# Reading a nanobody interface on a cyanobacterial hemerythrin-like protein

The target is a hemerythrin-like domain-containing protein from Cyanophyceae, and the sequence used here may be just one domain of it. The binding site is mostly helical, with loops at its edges. The binder is a 125-residue nanobody (VHH).

Target sequence: MSFDMYSGNLHDAIHPHEEYLLAIAANAPKKYPELTALRDRFYDDPRISVEQCDALLHELIDLLSDHVNKNDIISVNLISRLLSFFSLARRSDRAIVCKSD

Starting nanobody: QVQLQESGGGLVQAGGSLRLSCAASGHALYADSIGWFRQAPGKEREFVGAIFLKSGRTSYADSVKDRFTISRDNAKNTVYLEMNNLKPEDTAVYYCAAGFDSRRLYTDPEKYGYWGQGTQVTVSS

Backbone model:
Amino acid sequence: MSFDMYSGNLHDAIHPHEEYLLAIAANAPKKYPELTALRDRFYDDPRISVEQCDALLHELIDLLSDHVNKNDIISVNLISRLLSFFSLARRSDRAIVCKSD
Amino acid sequence: QVQLQESGGGLVQAGGSLRLSCAASGHALYADSIGWFRQAPGKEREFVGAIFLKSGRTSYADSVKDRFTISRDNAKNTVYLEMNNLKPEDTAVYYCAAGFDSRRLYTDPEKYGYWGQGTQVTVSS
């Protein structure tokens, strides 16, 4: 069971063992409003607009900085992977299509 | 890296009681829920019960309702499964698992992100 994200042929996923990251962001919803909103719609097959993708990129950079400071390498690697996906997807200038299984 | 660790399993006579513990660490500390599952030899992993860590609200499989109780001690980051009136059919490896959805206690093991290694419970007749 995973949360799949598509931008054309580009694909990434958030797997159950990776969902903790969204729970961390949701503990600080004023700092991470777009990650919190994505979590809230996780099972509703959301679409991520270009504007939302820009906001997610900024929030993921902030989240990465926090986890580097905490020396949490597992989370650093996960956030870096998601940053790569959203950065490449953003270049297509179109919405990301998500599916939950 | 251990995120969840079960303990308290063992051998007990039918009608007896055991209490299992599930200690959380690392990323499992952010879980919304802990579920208990069990797997008997040759069978699929089955749902036993689950608890929301913030509210304490629980859900149980019909087969264990009124005999098993799930509780939590959030100060110790530990969830307990108290098993009473044990039967030979309760013999299984018991697992705890961390869920990251604040709205639902899932019965589907594929919805859980972290799993302990399991603890054996054997109920003799």

Residues are numbered sequentially along each chain, without an antibody numbering scheme. Every structure and every effect on binding described here is a computer prediction, and none is a measurement.

At the start, the nanobody engages the target through CDR1 and CDR3. In CDR1, H27 lies against target Y20, D72 and I74 and hydrogen-bonds to target D72 and S75, while Y30 meets target I24 and D32 pairs with target R39. In CDR3, F100 and Y114 both rest on target Y20, E110 touches target M1, and K111 hydrogen-bonds to the backbone of target D101.

Each mutant is built on the running best, initially the starting nanobody, and compared with it. Mutations always refer to the nanobody.

## CDR3 beside target residues 16 to 20

G113E puts a long acidic side chain on a glycine that only grazes target P16 and H17. The mutant is predicted to bind far worse and is dropped. It yields no reliable pose, so there are no new contacts to inspect. Glycine fits where other residues cannot and allows unusual backbone angles, and either property could matter this close to the target's helix.

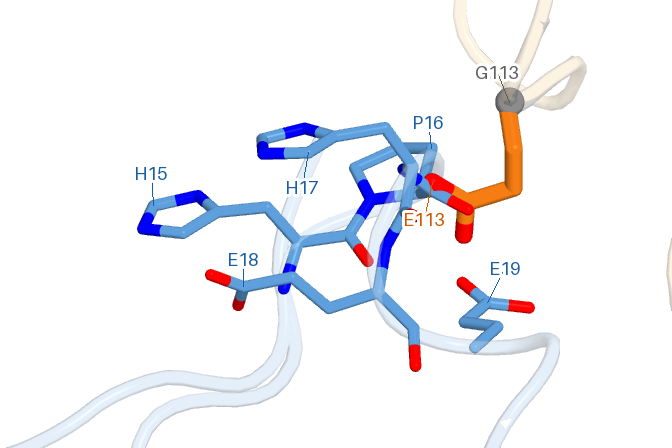
G113E laid onto the earlier design's pose near target H15 through E19, with the old side chain gray, the new one orange and target residues blue. The close-ups each come from a single predicted structure, whose polar contacts are dashed; the text counts only contacts that most of the models share.

F100L replaces the aromatic ring that lies against target E19 and Y20, at a position whose backbone hydrogen-bonds to target R39. This mutant is expected to be a much weaker binder, and the starting design stays in place. The complex cannot be modelled with confidence. Leucine is also hydrophobic, but it probably cannot stand in for the broad, flat face of phenylalanine.

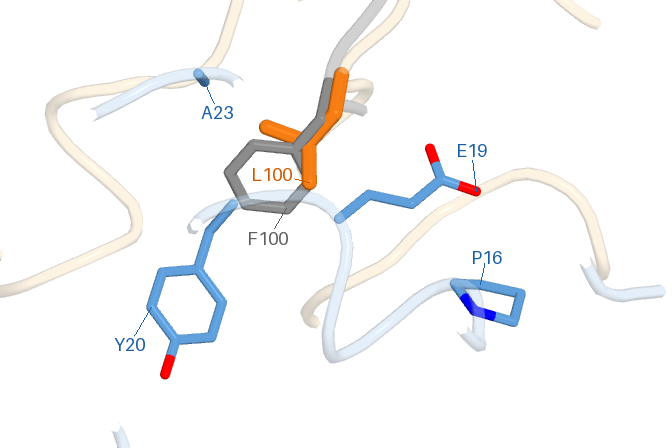
F100L with target P16, E19, Y20 and A23.

## CDR3 beside target residues 39 to 44

D101N turns the nanobody's D101, which just brushes target Y43, into a neutral amide of similar size. It is predicted to improve binding and becomes the running best. N101 now packs against target Y43, as does nanobody R103, which also forms a salt bridge with target D44. The backbone hydrogen bond of F100 moves from target R39 to Y43. Since target D40 and D44 make this stretch acidic, removing a negative charge plausibly lets the loop settle closer.

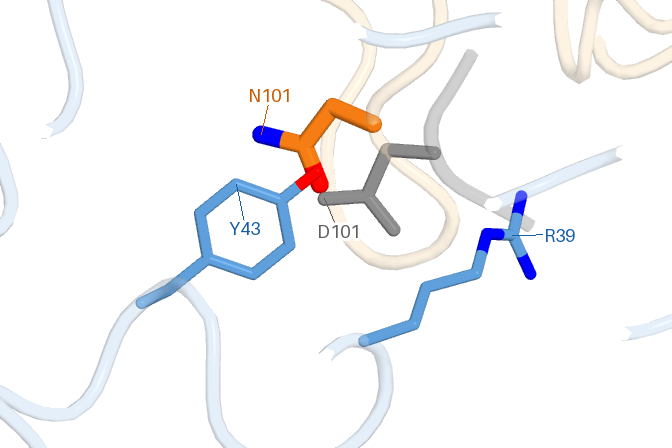
D101N with target R39 and Y43.

E110K reverses the charge of a residue that, in this running best, only skims target M1 and P16. Predicted binding is essentially unchanged, and the mutation is not kept. The lysine skims the same residues, which suggests that this position is too peripheral for its charge to count.

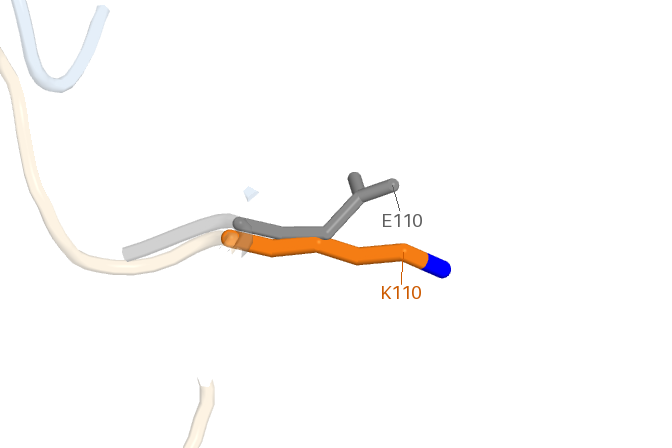
E110K, with no target residue close enough to be drawn.

F100A cuts the ring that rests on target E19 and Y20 down to a methyl group, where the backbone now bonds to target Y43. The mutant underperforms badly in silico and is set aside. Alanine still reaches target E19 but loses Y20, and a new hydrogen bond from nanobody R103 to the backbone of target D40 does not make up for it. As with leucine, the missing ring is the likely cause.

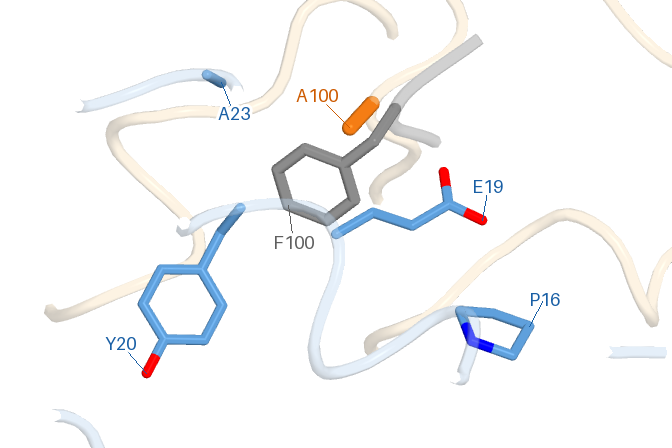
F100A with target P16, E19, Y20 and A23.

R103K keeps the positive charge but shortens the side chain that packs on target Y43 and pairs with target D44. The mutant performs about equally in silico, so arginine stays. K103 only grazes target D40, the F100 backbone bond to target Y43 disappears, and nanobody H27 gains contact with target D72. The salt bridge looks valuable in the structure, yet it appears dispensable, at least while a positive charge remains nearby.

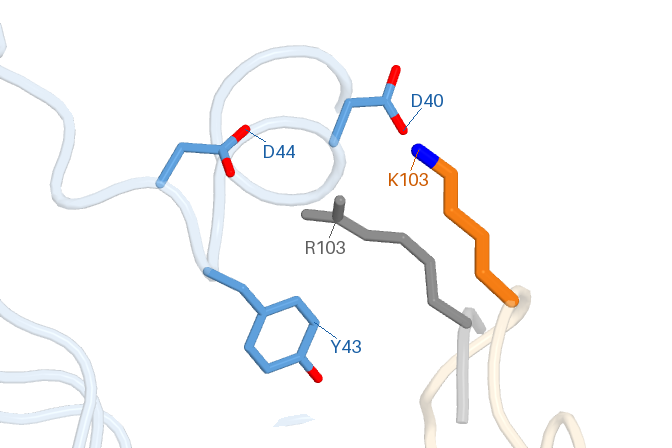
R103K with target D40, Y43 and D44.

## CDR1 against the helical surface

D32T exchanges the acid that forms a salt bridge with target R39 for a small, neutral hydroxyl side chain. It is expected neither to help nor to hurt, and D32 is retained. Threonine hydrogen-bonds to the same arginine. Elsewhere, nanobody R103 gains a bond to the backbone of target D40, and F100 loses its bond to target Y43. Target R39 seems content with a polar partner here, charged or not.

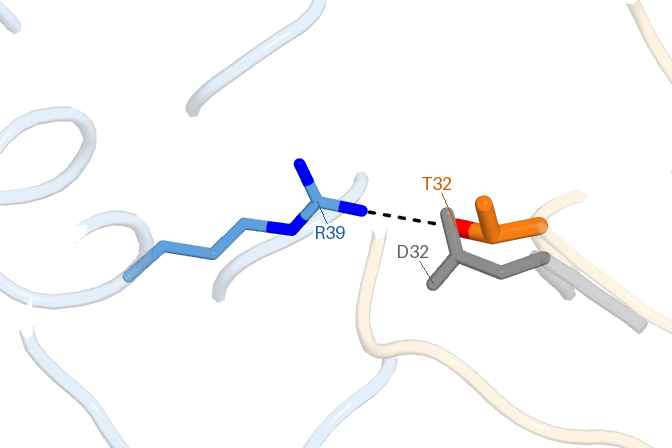
D32T with target R39.

Y30I substitutes a branched aliphatic side chain for the tyrosine lying against target I24 and N27. The mutant is predicted to bind worse and is not carried forward. Isoleucine packs on target Y20, A23 and I24 but no longer reaches N27, and the F100 backbone bond to target Y43 is lost. Touching more residues need not mean fitting better: the longer, flatter tyrosine may simply cover this patch more effectively.

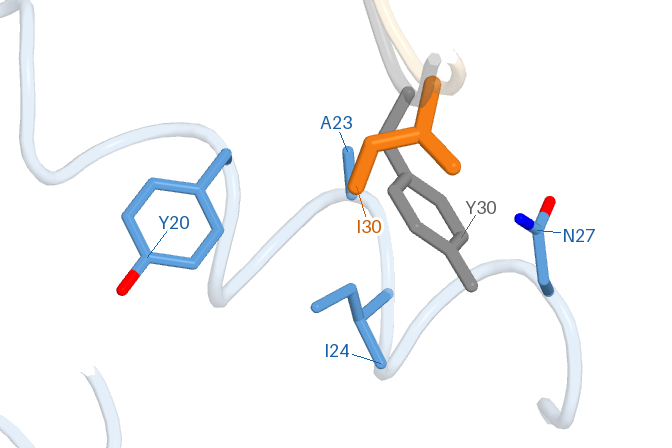
Y30I with target Y20, A23, I24 and N27.

Y30S keeps a hydroxyl group but removes the ring that meets target I24 and N27. This is expected to hurt severely, and tyrosine remains. No dependable pose emerges. Taken with isoleucine, the result suggests that the position needs nonpolar bulk, which isoleucine supplies in part and serine hardly at all.

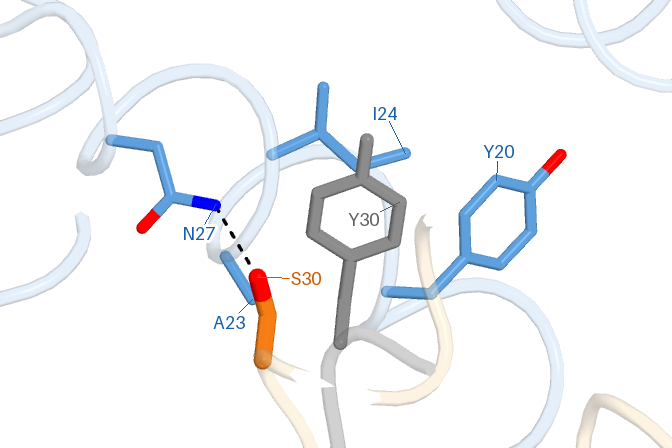
Y30S with target Y20, A23, I24 and N27.

## CDR3 near the target's termini and P16

L105R places a long, positively charged side chain where leucine has no consistent contact with the target. The mutant outperforms the running best in silico and takes its place, giving D101N+L105R. R105 packs on target M1 and hydrogen-bonds to the backbone of target D101.

The rest of the loop adjusts as well. The F100 backbone bond returns from target Y43 to R39, and nanobody N101 bonds to the backbone of target R39 and, through its own backbone, to Y43. Nanobody R103 loses its packing on that tyrosine. The gain could come from arginine's own contacts, from this reseating, or from removing a hydrophobic side chain that had no steady partner on the target.

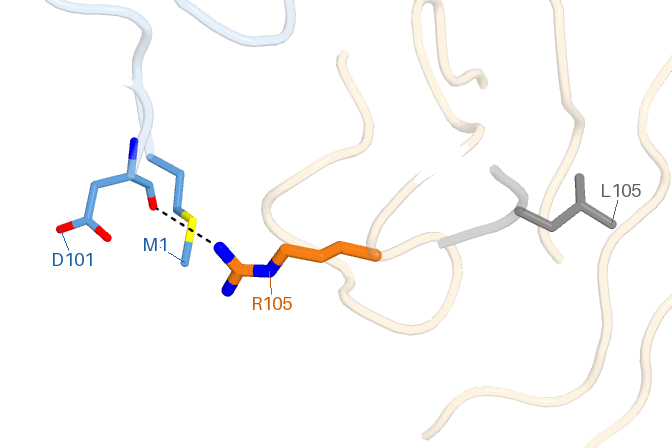
L105R with target M1 and D101, the old binder laid onto the new pose.

G113A adds just a methyl group to the glycine that lightly touches target P16 and H17. Even so, the mutant is predicted to bind much worse, and glycine is kept. Alanine packs on target P16, while the neighboring nanobody Y114 shifts from target Y20 to H17. Because both a small neutral residue and a large acidic one fare poorly, a need for space or for glycine's backbone freedom is a likelier explanation than charge.

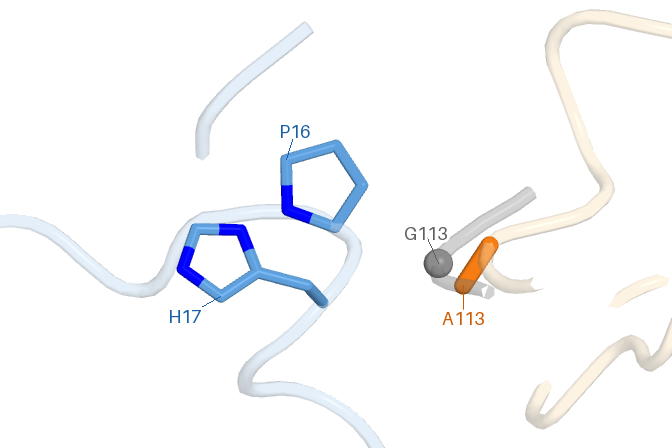
G113A with target P16 and H17.

R105T shortens and neutralizes the arginine that touches target M1 and bonds to the backbone of target D101. Predicted binding stays about level, and the running best keeps R105. Threonine gives up both contacts and only brushes target Y43, while nanobody R104 loses its packing on that residue. Arginine's own contacts therefore probably do not explain its advantage over leucine. Having a polar residue here may matter more.

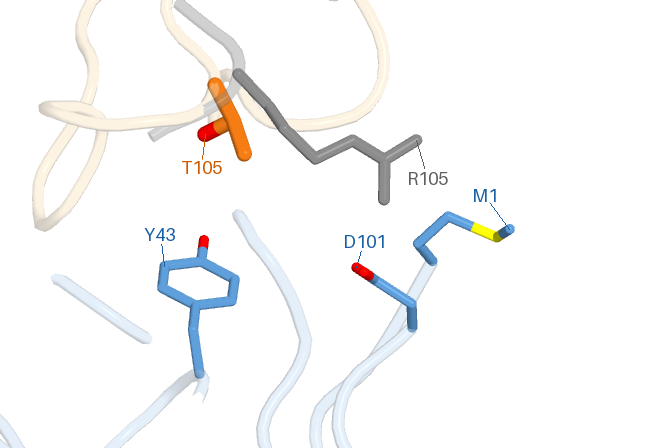
R105T with target M1, Y43 and D101.

E110K is tried again, now on D101N+L105R, where the glutamate packs against target M1. Once more it makes no clear difference in silico and is left out. Lysine only grazes target M1 and P16, and nanobody N101 loses its packing on target Y43. The same result in two backgrounds supports the view that the sign of this charge matters little.

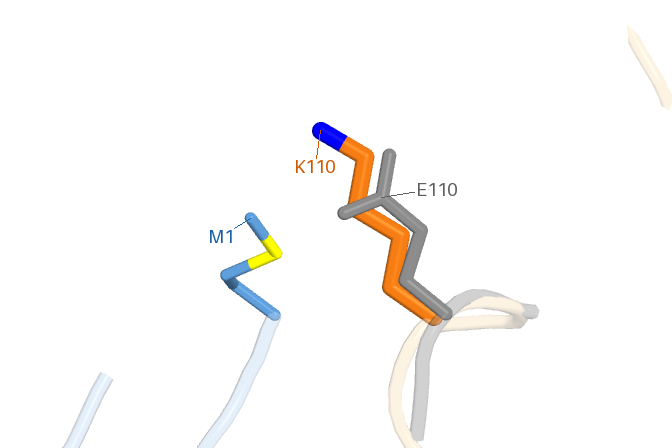
E110K with target M1.

## The CDR3 stretch from 100 to 108

S102M replaces a small polar residue that makes no lasting target contact with a longer, flexible, hydrophobic one. The mutant is expected to be a stronger binder, and D101N+S102M+L105R becomes the running best. Methionine makes no lasting contact either. Instead, nanobody R103 regains its packing on target Y43, while R104 loses both its packing there and its salt bridge with target D44. These contacts do not explain the gain, though an indirect effect on the loop's shape is possible.

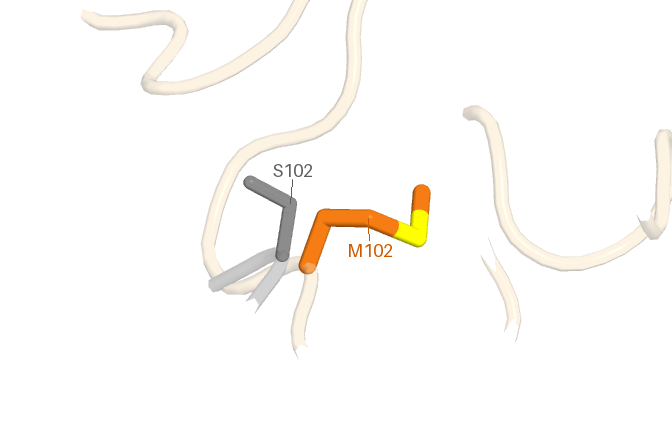
S102M, with no target residue close enough to be drawn.

R105P introduces proline at a position where arginine now only just reaches target D101. It is predicted to impair binding and is not adopted. Proline has no steady target contact, although nanobody K111 gains one with target M1. Since threonine shows that arginine's contacts can be spared, the cost probably lies in the backbone: proline restricts its angles and removes an amide hydrogen.

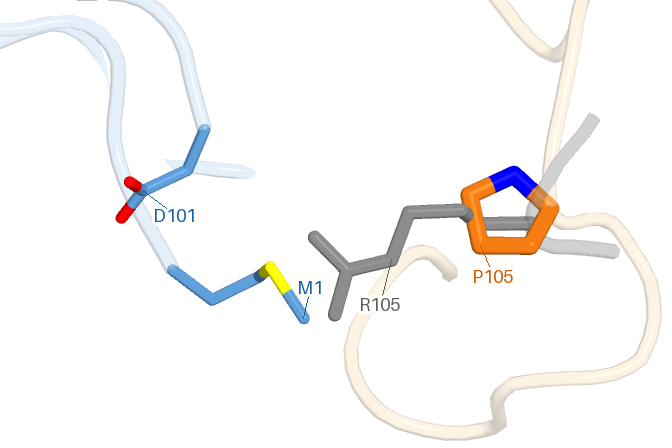
R105P with target M1 and D101.

F100I puts a branched hydrophobic side chain in place of the ring on target E19 and Y20, where the backbone bonds to target R39. The mutant is predicted to be a far weaker binder, so phenylalanine stays. Isoleucine still touches target E19 and Y20, but the surroundings rearrange. Nanobody Y114 moves from target Y20 to H17, Y30 comes onto target Y20, and D32 loses its salt bridge with target R39. Together with leucine and alanine, this suggests that the ring's size and shape hold neighboring contacts in register.

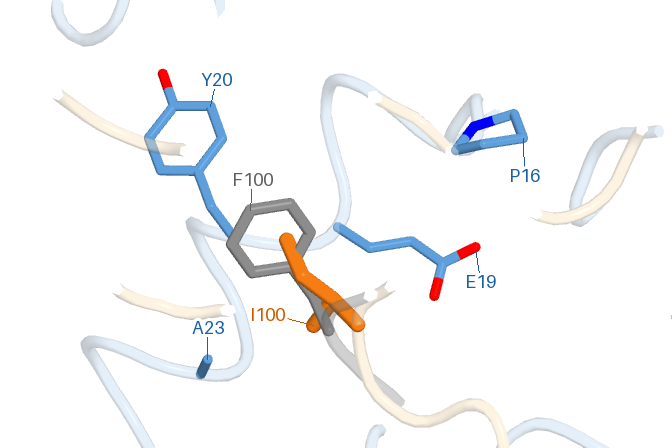
F100I with target P16, E19, Y20 and A23.

D108Y swaps an acid in faint contact with target M1 for a large aromatic residue. The mutant is predicted to bind about as well as the running best and is not kept. Tyrosine finds no steady partner on the target, so the extra surface apparently goes unused.

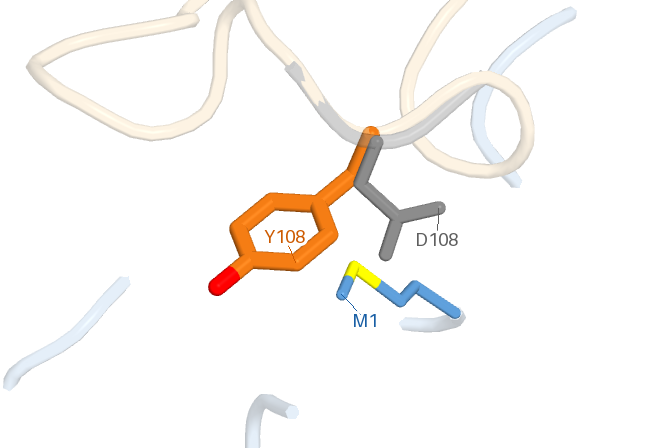
D108Y with target M1.

D108G removes that same side chain, with its slight touch on target M1, altogether. The computed effect is negligible, and D108 remains. Glycine makes no consistent target contact. When both enlarging and deleting a side chain change so little, the position probably lies outside the working interface.

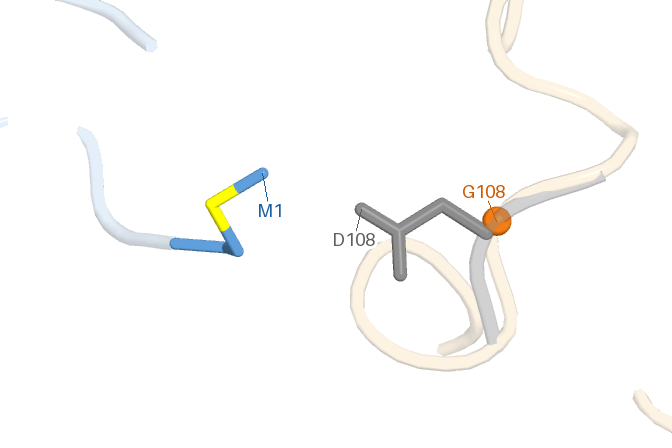
D108G with target M1.

R105K exchanges the arginine that brushes target D101 for the other long basic residue. It is expected to leave binding much as it is, and arginine is retained. Lysine packs on target Y43 instead. Arginine, threonine and lysine make different contacts with similar results, which points to a general preference for a polar residue over leucine or proline.

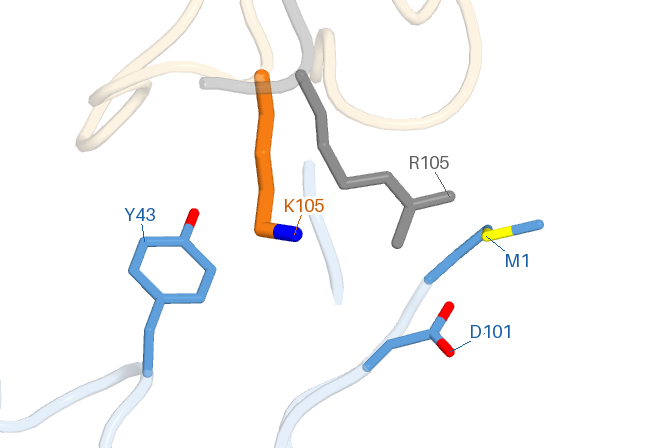
R105K with target M1, Y43 and D101.

## The complete interface

The best design overall is D101N+S102M+L105R. It is predicted to bind far better than the starting nanobody, and its interface is modelled with confidence.

Final nanobody: QVQLQESGGGLVQAGGSLRLSCAASGHALYADSIGWFRQAPGKEREFVGAIFLKSGRTSYADSVKDRFTISRDNAKNTVYLEMNNLKPEDTAVYYCAAGFNMRRRYTDPEKYGYWGQGTQVTVSS

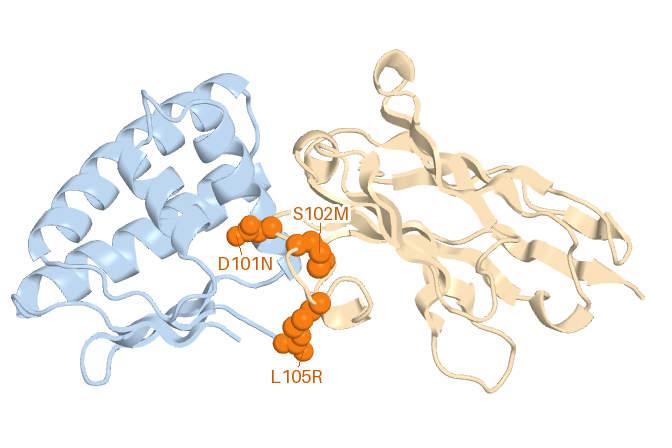
The whole final complex, with the target pale blue, the binder pale orange and the side chains that differ from the start shown as orange spheres.

## What this target wants from a binder

The predictions favor aromatic side chains against the target's helical patch from E19 to N27. Nanobody F100 covers target E19 and Y20, and Y30 covers target I24 and N27. Every replacement tried at either position is predicted to weaken binding, including hydrophobic ones. Nanobody H27 and Y114 also pack on target Y20, with H27 hydrogen-bonding to target D72 and S75, but neither is mutated, so their importance rests on the structure alone. Beside target P16 and H17, the predictions strongly favor glycine at nanobody position 113.

Around target R39 to D44, they favor a neutral amide over an acid at nanobody position 101, where asparagine bonds to the backbone of target R39 and to Y43. Individual salt bridges seem less important, since position 32 accepts threonine and position 103 accepts lysine. Position 105 does best with a polar residue, and methionine is favored over serine at 102 for reasons the contacts leave open. Positions 108 and 110 tolerate the changes tried.

The changes that the predictions advise against are removing the rings at nanobody positions 30 and 100, adding a side chain at 113, returning to aspartate at 101, and placing leucine or proline at 105.